Sequence changes in a nanobody against a DUF4143 domain-containing protein

The target is a DUF4143 domain-containing protein from Prevotellaceae, and the binder is a nanobody. All the structures and all the changes in binding described here are computed predictions; none has been measured.

Target sequence: MGKPRQNTWYGLAFERICMLHIPQIKKRLGIEQIYTEYYSWRSKCSTPAAQIDLLIERADHLINLCEIKYSQSPYTITKEEELHIRTRMADFVEETGVRHGILPTLITTFGIRPNAHSAIAQVQLTMDDLFDDMG

Starting nanobody, numbered sequentially along the chain like the target: DVQLQESGGGSVQAGGSLTLSCTASGLISRIYSMGWYRQAPGKERELIATIWYNGATYYKDSVQGRFIITRDNTGDNTKSTVTLQMNRLKPEDTAVYYCNTWDVRTATSTWGQGTRVTVSS

Folding the sequences together gives this model.
């Protein structure tokens, strides 16, 4: 059990690690050879304002909507988190009008503990995937 | 509300083919994507194929090139039908296959009841 302030720092550090390893994420996703752009997004309309830290927009007309979660053990997706992810996807699609398909992608430190809500993680990556020889 | 009707499935020998069908009805105008998950005994439910409104598709690596997802976009705005053509089936494809939809308007998904597929060696 970490203190809230320490958890915030570790979460921000893990997010930064992911941003520094976009090429490895793309390789693990199998999209190394296609044109991509990546960005963050914050809603101007939703209440509370939705924020997505990493979107990978792909030339094959998909977007990986990445949720980056630090945890000290396999991450458990709660009912509330599942709804939050779905709402964030809906807000993004409705507000931006993108015609891409959205792939919810969870990037976690130690993987996801399977439960009734874990199907939302349609694509899953771990911290090890960021540092593995994908070659 | 969206209602799903699944069909297809059954038993085949390795190397065979099956076609699964899923028809969504009801409030379907906002269905953003439809897809197929599968769950083998003792394993996690995993996404295997999805098709979006724009016609884009996604396949899990293990089925890429063998499975084909298509959506019927003809004429009838009261129903949306997606099919999964499964070719060159392997024993490891044995699972219960679930149709899934995502409705952008409600930020919810709907699951089918599941269709059993058994591939014998």
């Amino acid at each position: 059990m970490g203190k809230p302030r320490q958890n915030t720092w570790y979460g921000l550090a893990f997010e930064r690690i992911c941003m520094l390893h976009i090429p490895q994420i793309k390789k693990r996703l199998g999209i190394e050879q296609i044109y991509t752009e990546y960005y963050s997004w914050r809603s101007k309309c939703s209440t509370p304002a939705a924020q997505i830290d990493l979107l990978i927009e792909r030339a094959d007309h998909l977007i990986n909507l990445c949720e980056i979660k630090y945890s000290q053990s396999p991450y458990t997706i709660t009912k509330e988190e599942e709804l939050h992810i779905r709402t964030r996807m809906a807000d993004f699609v409705e507000e931006t009008g993108v015609r891409h398909g959205i792939l919810p992608t969870l990037i976690t430190t130690f993987g996801i503990r399977p439960n009734a809500h874990s199907a939302i993680a349609q694509v899953q990556l771990t911290m090890d995937d960021l540092f593995d020889d994908m070659g | 509300d969206v209602q799903l009707q699944e069909s297809g499935g059954g038993s085949v020998q390795a190397g065979g083919s099956l076609t699964l069908s899923c028809t969504a009805s009801g409030l379907i105008s906002r269905i953003y994507s439809m897809g197929w998950y599968r769950q083998a005994p003792g394993k996690e439910r995993e996404l295997i194929a999805t098709i979006w409104y724009n016609g884009a598709t996604y396949y899990k690596d293990s089925v890429q090139g063998r499975f084909i997802i298509t959506r019927d976009n003809t004429g009838d705005n009261t129903k949306s039908t997606v099919t999964l053509q499964m070719n060159r089936l392997k024993p490891e494809d044995t699972a219960v296959y679930y149709c899934n939809t995502w409705d952008v308007r409600t930020a919810t998904s709907t699951w089918g009841q599941g269709t059993r597929v058994t591939v014998s060696s």

The first design makes two substitutions in the starting nanobody, N54S in CDR2 and S109K in CDR3. Together they are predicted to be highly damaging, and the starting nanobody remains the current lead. In the lead, the side chain of N54 hydrogen-bonds to the backbone of the target's R99, while S109 only grazes the target's R86. The variant has no reliable predicted placement, so its own contacts cannot be read. One plausible factor is charge, since K109 would bring a second positive group towards R86.

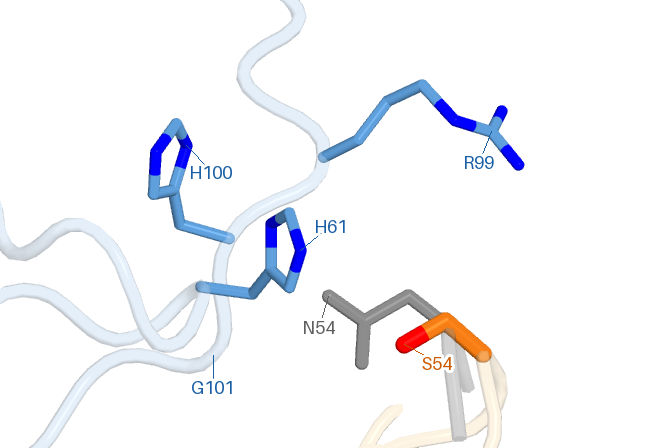
Close-up of N54S laid onto the earlier design's pose, near target residues H61, R99, H100 and G101, with the old side chain in gray, the new one in orange and the target in blue. Each close-up shows one of several predicted models, with close polar atoms joined by dashes; the text goes by what most predictions agree on, which may be fewer bonds.

The second design carries W52M and Y58F, both in CDR2. It is predicted to bind far worse than the current lead, which stands. W52 lies against the target's L62, G101, I102 and L103 and hydrogen-bonds to the backbone of I102; Y58 rests on the target's L103 and V123. Methionine is greasy but lacks the flat aromatic face of tryptophan, which may matter on this surface. Y58F removes only a hydroxyl for which no hydrogen bond to the target is seen, so the contacts give no clear case against it.

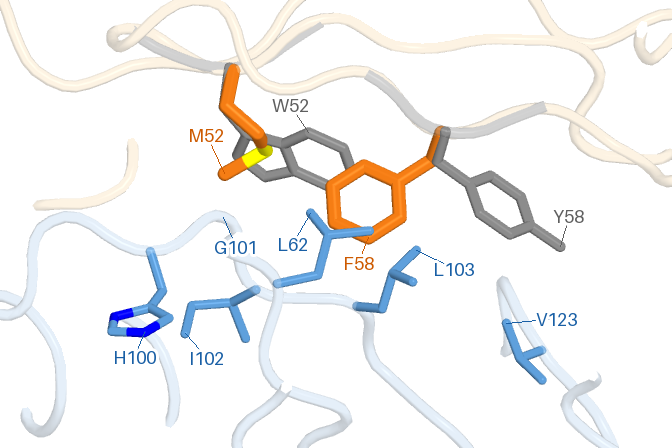
Close-up of W52M and Y58F laid onto the earlier design's pose, near target residues L62, H100, G101, I102, L103 and V123.

The next design combines A56D and Y58R, again in CDR2. The pair is computed to be strongly unfavorable, and neither substitution is kept. A56 makes only light contact with the target's D60, H61 and L62, and Y58 covers L103 and V123. No dependable pose is predicted for the variant. Both new side chains are charged, and the likely difficulty is that D56 would sit near the acidic D60 while R58 of the binder would face a greasy patch.

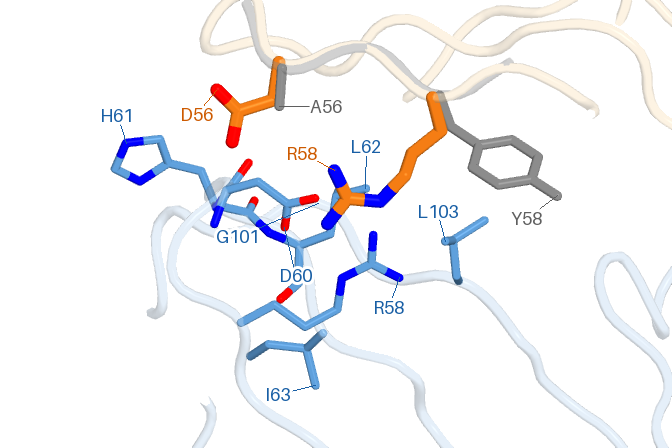
Close-up of Y58R and A56D laid onto the earlier design's pose, near target residues R58, D60, H61, L62, I63, G101 and L103.

The fourth design changes two CDR3 residues, V104L and A107L. It is superior by the score, and both substitutions are carried forward in a new current lead. Before the change, V104 touches the target's A90 and V93, and A107 touches R86. Afterwards L104 has no lasting contact, but L107 lies against M89 and A90, and its backbone hydrogen-bonds to R86. W102 of the binder also reaches the target's P104, I120 and Q122, while Y32 loses its packing on V93 and I102. The larger greasy side chain at 107 probably suits M89 and A90, though the two substitutions are not separated.

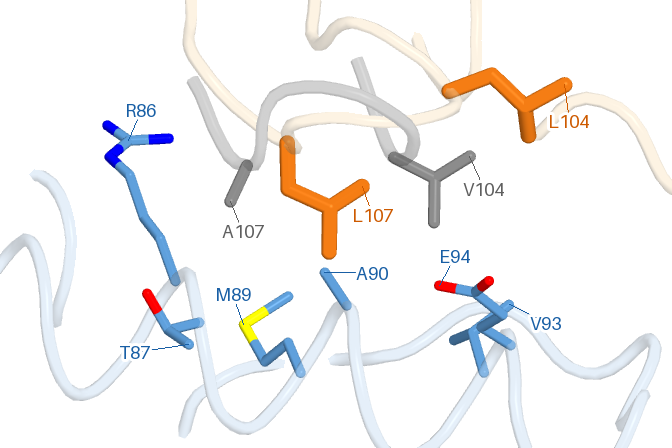
Close-up of A107L and V104L, near target residues R86, T87, M89, A90, V93 and E94.

N54D and Y58D, both in CDR2, are then tried on this lead. The design is predicted to bind far worse, and the lead is unchanged. N54 still hydrogen-bonds to the backbone of the target's R99, and Y58 still packs on L103 and V123; the model does not settle on a trustworthy position for either aspartate. At 58, a short, charged side chain is a poor chemical match for leucine and valine, which may account for much of the loss. The share due to N54D is unknown.

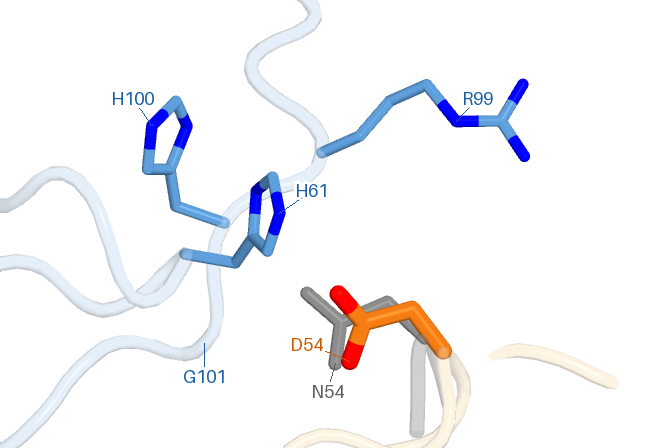
Close-up of N54D laid onto the earlier design's pose, near target residues H61, R99, H100 and G101.

W52L and Y58L replace two CDR2 aromatics with leucine. This design, too, is computed to be far inferior to the current lead and is set aside. W52 spans the target's L62, G101, I102 and L103, and Y58 covers L103 and V123. Leucine keeps the greasy character at both positions but gives up the broad aromatic ring, so greasiness alone may not be enough here. With no confident placement for the variant, that remains an inference about the pair.

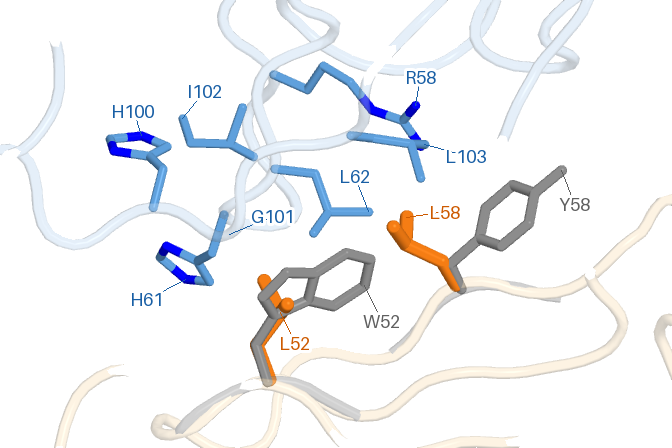
Close-up of W52L and Y58L laid onto the earlier design's pose, near target residues R58, H61, L62, H100, G101, I102 and L103.

The seventh design pairs T57A in CDR2 with W102F in CDR3. It is predicted to bind better than the current lead, and both substitutions are carried forward. Residue 57 makes only slight contact with the target's L62 before and after. At 102, the tryptophan touches M89, P104, I120 and Q122, whereas the phenylalanine touches R86 and M89. Elsewhere in the binder, Y32 packs on I102 again, W52 regains its hydrogen bond to the backbone of I102, and L104 now rests on A90. Fewer contacts at 102 do not themselves explain a gain, and the benefit cannot be assigned to either substitution.

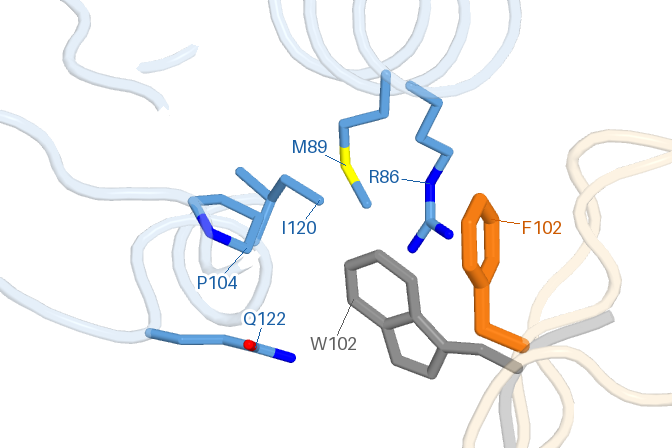
Close-up of W102F, near target residues R86, M89, P104, I120 and Q122.

Y32W in CDR1 and N54H in CDR2 come next. The pair is predicted to be tolerated, scoring about level with the current lead, which is retained. Y32 packs on the target's I102 and hydrogen-bonds to the backbone of H100 and I102; W32 gives up those hydrogen bonds but packs on M89, V93 and I102. H54 hydrogen-bonds to R99 and packs on it, where N54 bonds to its backbone. Some neighboring contacts are lost, including the hydrogen bond from W52 to I102. The gains and losses seem roughly to offset one another.

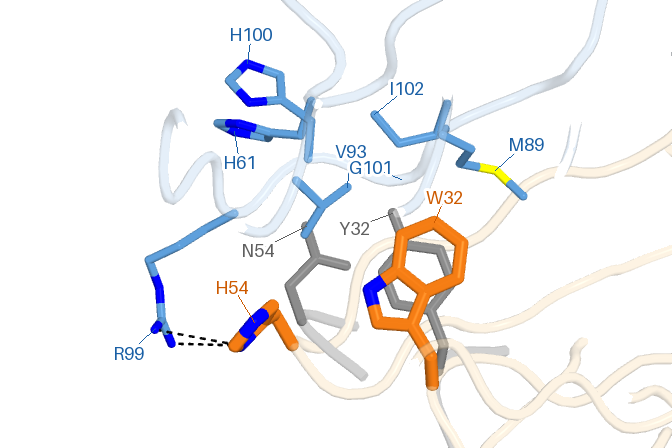
Close-up of Y32W and N54H, near target residues H61, M89, V93, R99, H100, G101 and I102.

The following design brings F102Y and S109K together in CDR3. It is predicted to be severely damaging, and the lead stays as it was. F102 packs on the target's R86 and M89, and S109 lightly touches R86. In the new model the binder shifts, and neither Y102 nor K109 keeps a stable contact with the target. Packing by L104 on V93 and by L107 on L83 is also lost. Repulsion between K109 and R86 is a reasonable suspicion, but the effect of Y102 is not isolated.

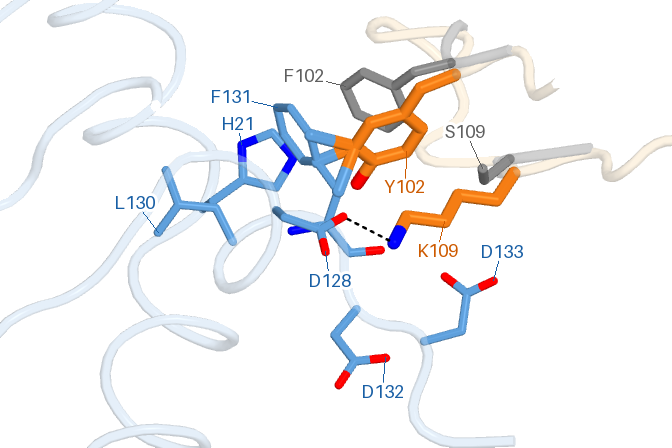
Close-up of F102Y and S109K with the old binder laid onto the new pose, near target residues H21, D128, L130, F131, D132 and D133.

Y58F in CDR2 is next combined with F102R in CDR3. By the score the result is far inferior, and both changes are dropped. Y58 packs on the target's L103 and V123, and F102 on R86 and M89; the predicted pose of the variant is too uncertain to show what replaces these contacts. R102 would put a positive charge beside the positively charged R86, a likely source of trouble. The cost of Y58F, if any, remains unclear.

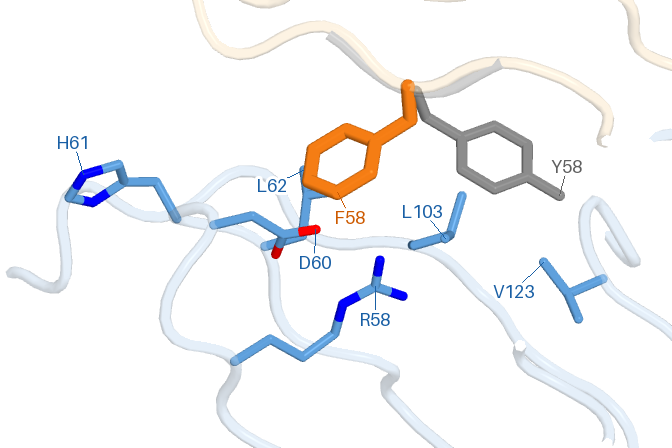
Close-up of Y58F laid onto the earlier design's pose, near target residues R58, D60, H61, L62, L103 and V123.

L104G and S109G both introduce glycine into CDR3. The design is predicted to bind far worse than the current lead, and it is not kept. L104 packs on the target's M89, A90 and V93, and S109 sits at the edge of R86. Glycine has no side chain with which to cover that greasy patch, which probably contributes to the loss. S109G also removes a small polar group, and its separate effect is not known.

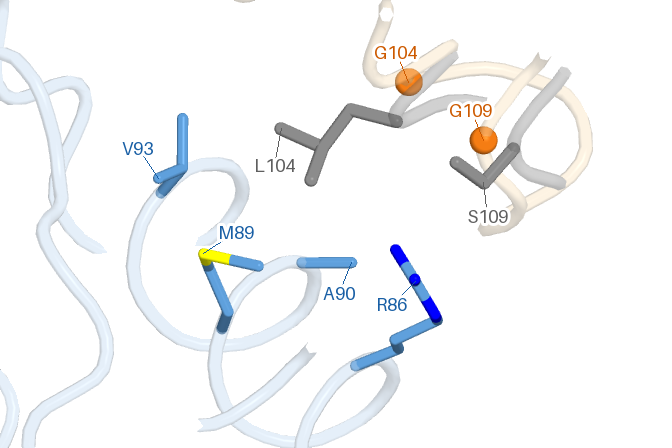
Close-up of L104G and S109G, near target residues R86, M89, A90 and V93.

Y32L in CDR1 and Y58V in CDR2 each replace a tyrosine with an aliphatic residue. The pair is computed to be highly unfavorable, leaving the lead in place. Y32 hydrogen-bonds to the backbone of the target's H100 and I102 and packs on I102, while Y58 packs on L103 and V123. Leucine cannot make the side-chain hydrogen bonds of Y32, and this may be part of the cost. The variant's pose is not predicted with confidence, so the two effects cannot be divided.

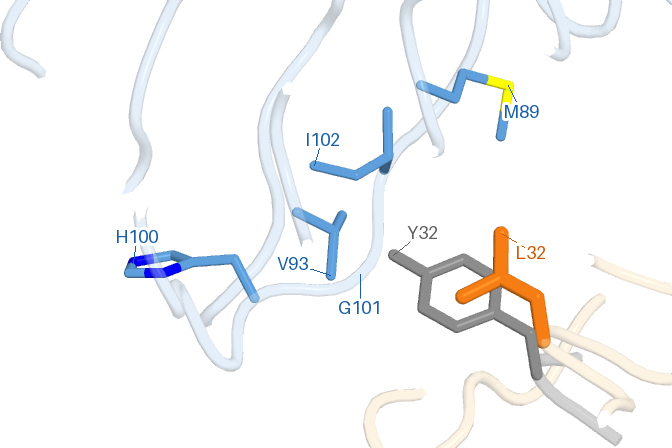
Close-up of Y32L laid onto the earlier design's pose, near target residues M89, V93, H100, G101 and I102.

The thirteenth design joins R30S in CDR1 with W52F in CDR2. It is predicted to be advantageous, and both substitutions enter the new current lead. Residue 30 has no steady contact with the target in either form. F52 keeps the packing of W52 on the target's L62, G101, I102 and L103 but loses the hydrogen bond to the backbone of I102. The preserved aromatic packing may explain why the smaller ring is acceptable; the contacts do not show why the pair is better.

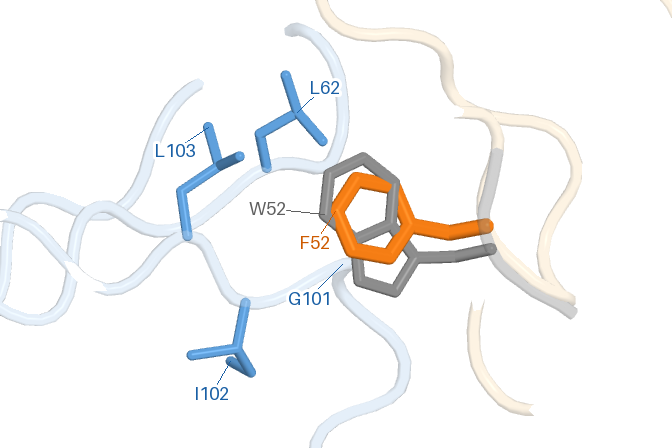
Close-up of W52F, near target residues L62, G101, I102 and L103.

L104W and L107R then alter neighboring parts of CDR3. They are predicted to be greatly damaging together, and the lead is retained. L104 packs on the target's M89, A90 and V93, and L107 on L83, R86 and T87. No firm pose emerges for the variant. R107 would trade a greasy side chain for a positive one next to R86, which probably counts against it, while the much bulkier W104 may or may not add to the problem.

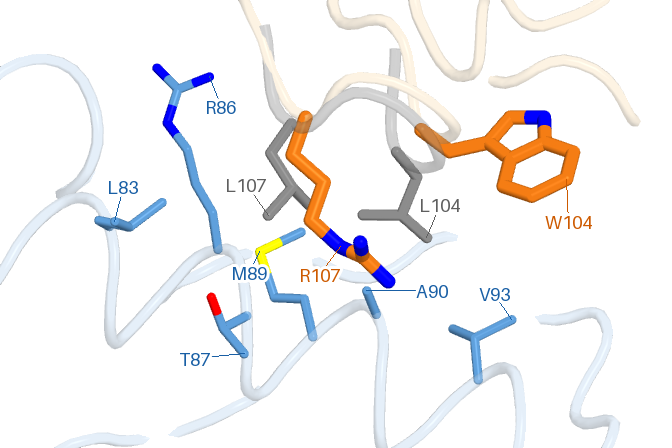
Close-up of L107R and L104W laid onto the earlier design's pose, near target residues L83, R86, T87, M89, A90 and V93.

A56R in CDR2 and L104D in CDR3 introduce opposite charges. The combination is predicted to bind far worse, and neither residue is adopted. A56 packs on the target's H61 and L62; R56 instead forms a salt bridge with D60 but lies close to the target's like-charged R58. L104 leaves its greasy patch of M89, A90 and V93, and D104 packs on G101 in a shifted pose. Y32 loses its hydrogen bonds to H100 and I102. Placing an acid where leucine met greasy residues is a likely contributor, and the new salt bridge does not rescue the pair.

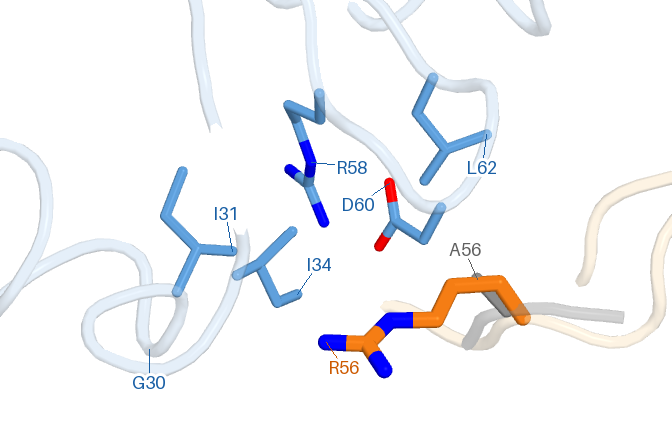
Close-up of A56R with the old binder laid onto the new pose, near target residues G30, I31, I34, R58, D60 and L62.

Y58G in CDR2 accompanies L104I in CDR3. The design is computed to be far worse than the current lead, which does not change. Y58 packs on the target's L103 and V123, and L104 on M89, A90 and V93, but the variant's contacts cannot be modelled confidently. Glycine removes the whole aromatic side chain at 58, an evident loss of packing surface. Isoleucine is close to leucine in size and polarity, so whether L104I is harmful by itself remains open.

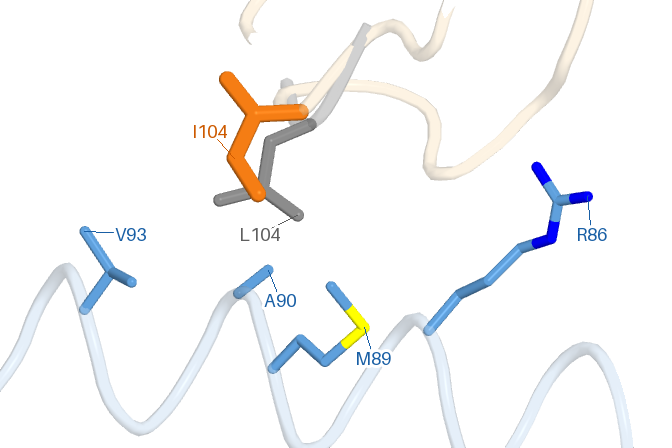
Close-up of L104I laid onto the earlier design's pose, near target residues R86, M89, A90 and V93.

The next design contains F52K in CDR2 and F102W in CDR3. It is predicted to be very damaging, and the lead is kept. F52 packs on the target's L62, G101, I102 and L103, and F102 on R86 and M89. The variant again lacks a reliable pose. Lysine puts a charged, non-aromatic chain against a largely greasy surface, which probably hurts; the contribution of W102 in this setting is unresolved.

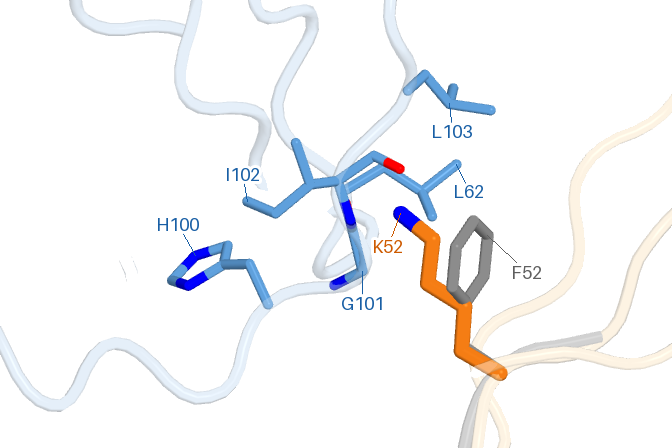
Close-up of F52K laid onto the earlier design's pose, near target residues L62, H100, G101, I102 and L103.

The last design uses N54E in CDR2 and F102Y in CDR3. It is predicted to be neutral, and the current lead is left unaltered. N54 hydrogen-bonds to the backbone of the target's H61 and R99; E54 replaces this with packing on R99 and a salt bridge to it, as expected for opposite charges. Y102 keeps the contacts of F102 with R86 and M89 and adds I120, while A56 loses its packing on L62. Tyrosine at 102 is therefore acceptable in this pairing.

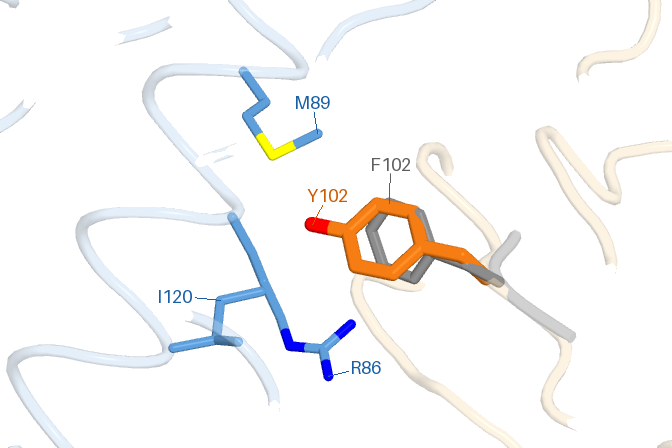
Close-up of F102Y, near target residues R86, M89 and I120.

The overall best design is thus the lead established by R30S and W52F, which also carries V104L, A107L, T57A and W102F. It is predicted to bind far better than the starting nanobody.

Final nanobody: DVQLQESGGGSVQAGGSLTLSCTASGLISSIYSMGWYRQAPGKERELIATIFYNGAAYYKDSVQGRFIITRDNTGDNTKSTVTLQMNRLKPEDTAVYYCNTFDLRTLTSTWGQGTRVTVSS

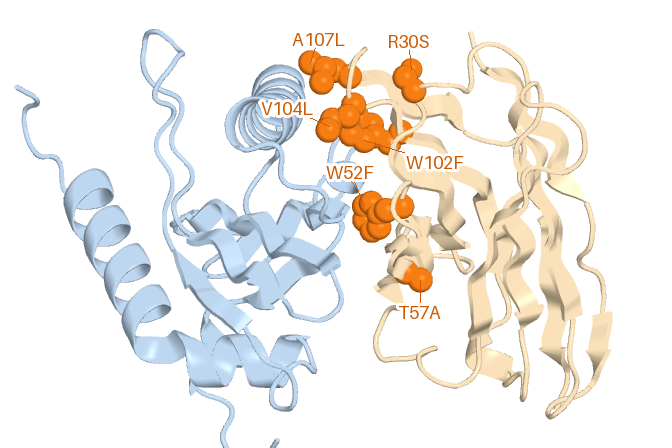
The whole final complex, with the target in pale blue, the binder in pale orange and the side chains that differ from the start as orange spheres.

This target, as modelled, wants a nanobody that covers its greasy surface with well-fitted aromatic and aliphatic side chains. The predictions favor an aromatic at 52, against L62, G101, I102 and L103: phenylalanine appears in a better design, whereas methionine, leucine and lysine appear only in much worse ones. They also favor keeping Y58 on L103 and V123, since every design that replaces it falls far behind, although always with a second substitution present. At 32, tyrosine or tryptophan is acceptable, and leucine is doubtful.

In CDR3, leucine at 104 and 107 suits the patch around L83, M89, A90 and V93, and the predictions advise against glycine or acid at 104 and arginine at 107. Position 102 accepts phenylalanine, and tyrosine in one pairing, but arginine is a poor prospect. Near R86, serine at 109 is the safer choice, as both designs with lysine there are far worse. Position 54 should engage R99 through a polar side chain; asparagine, histidine and glutamate all do so in competitive designs. Because the substitutions were tested in pairs, these preferences are strongest where several designs agree and remain tentative elsewhere.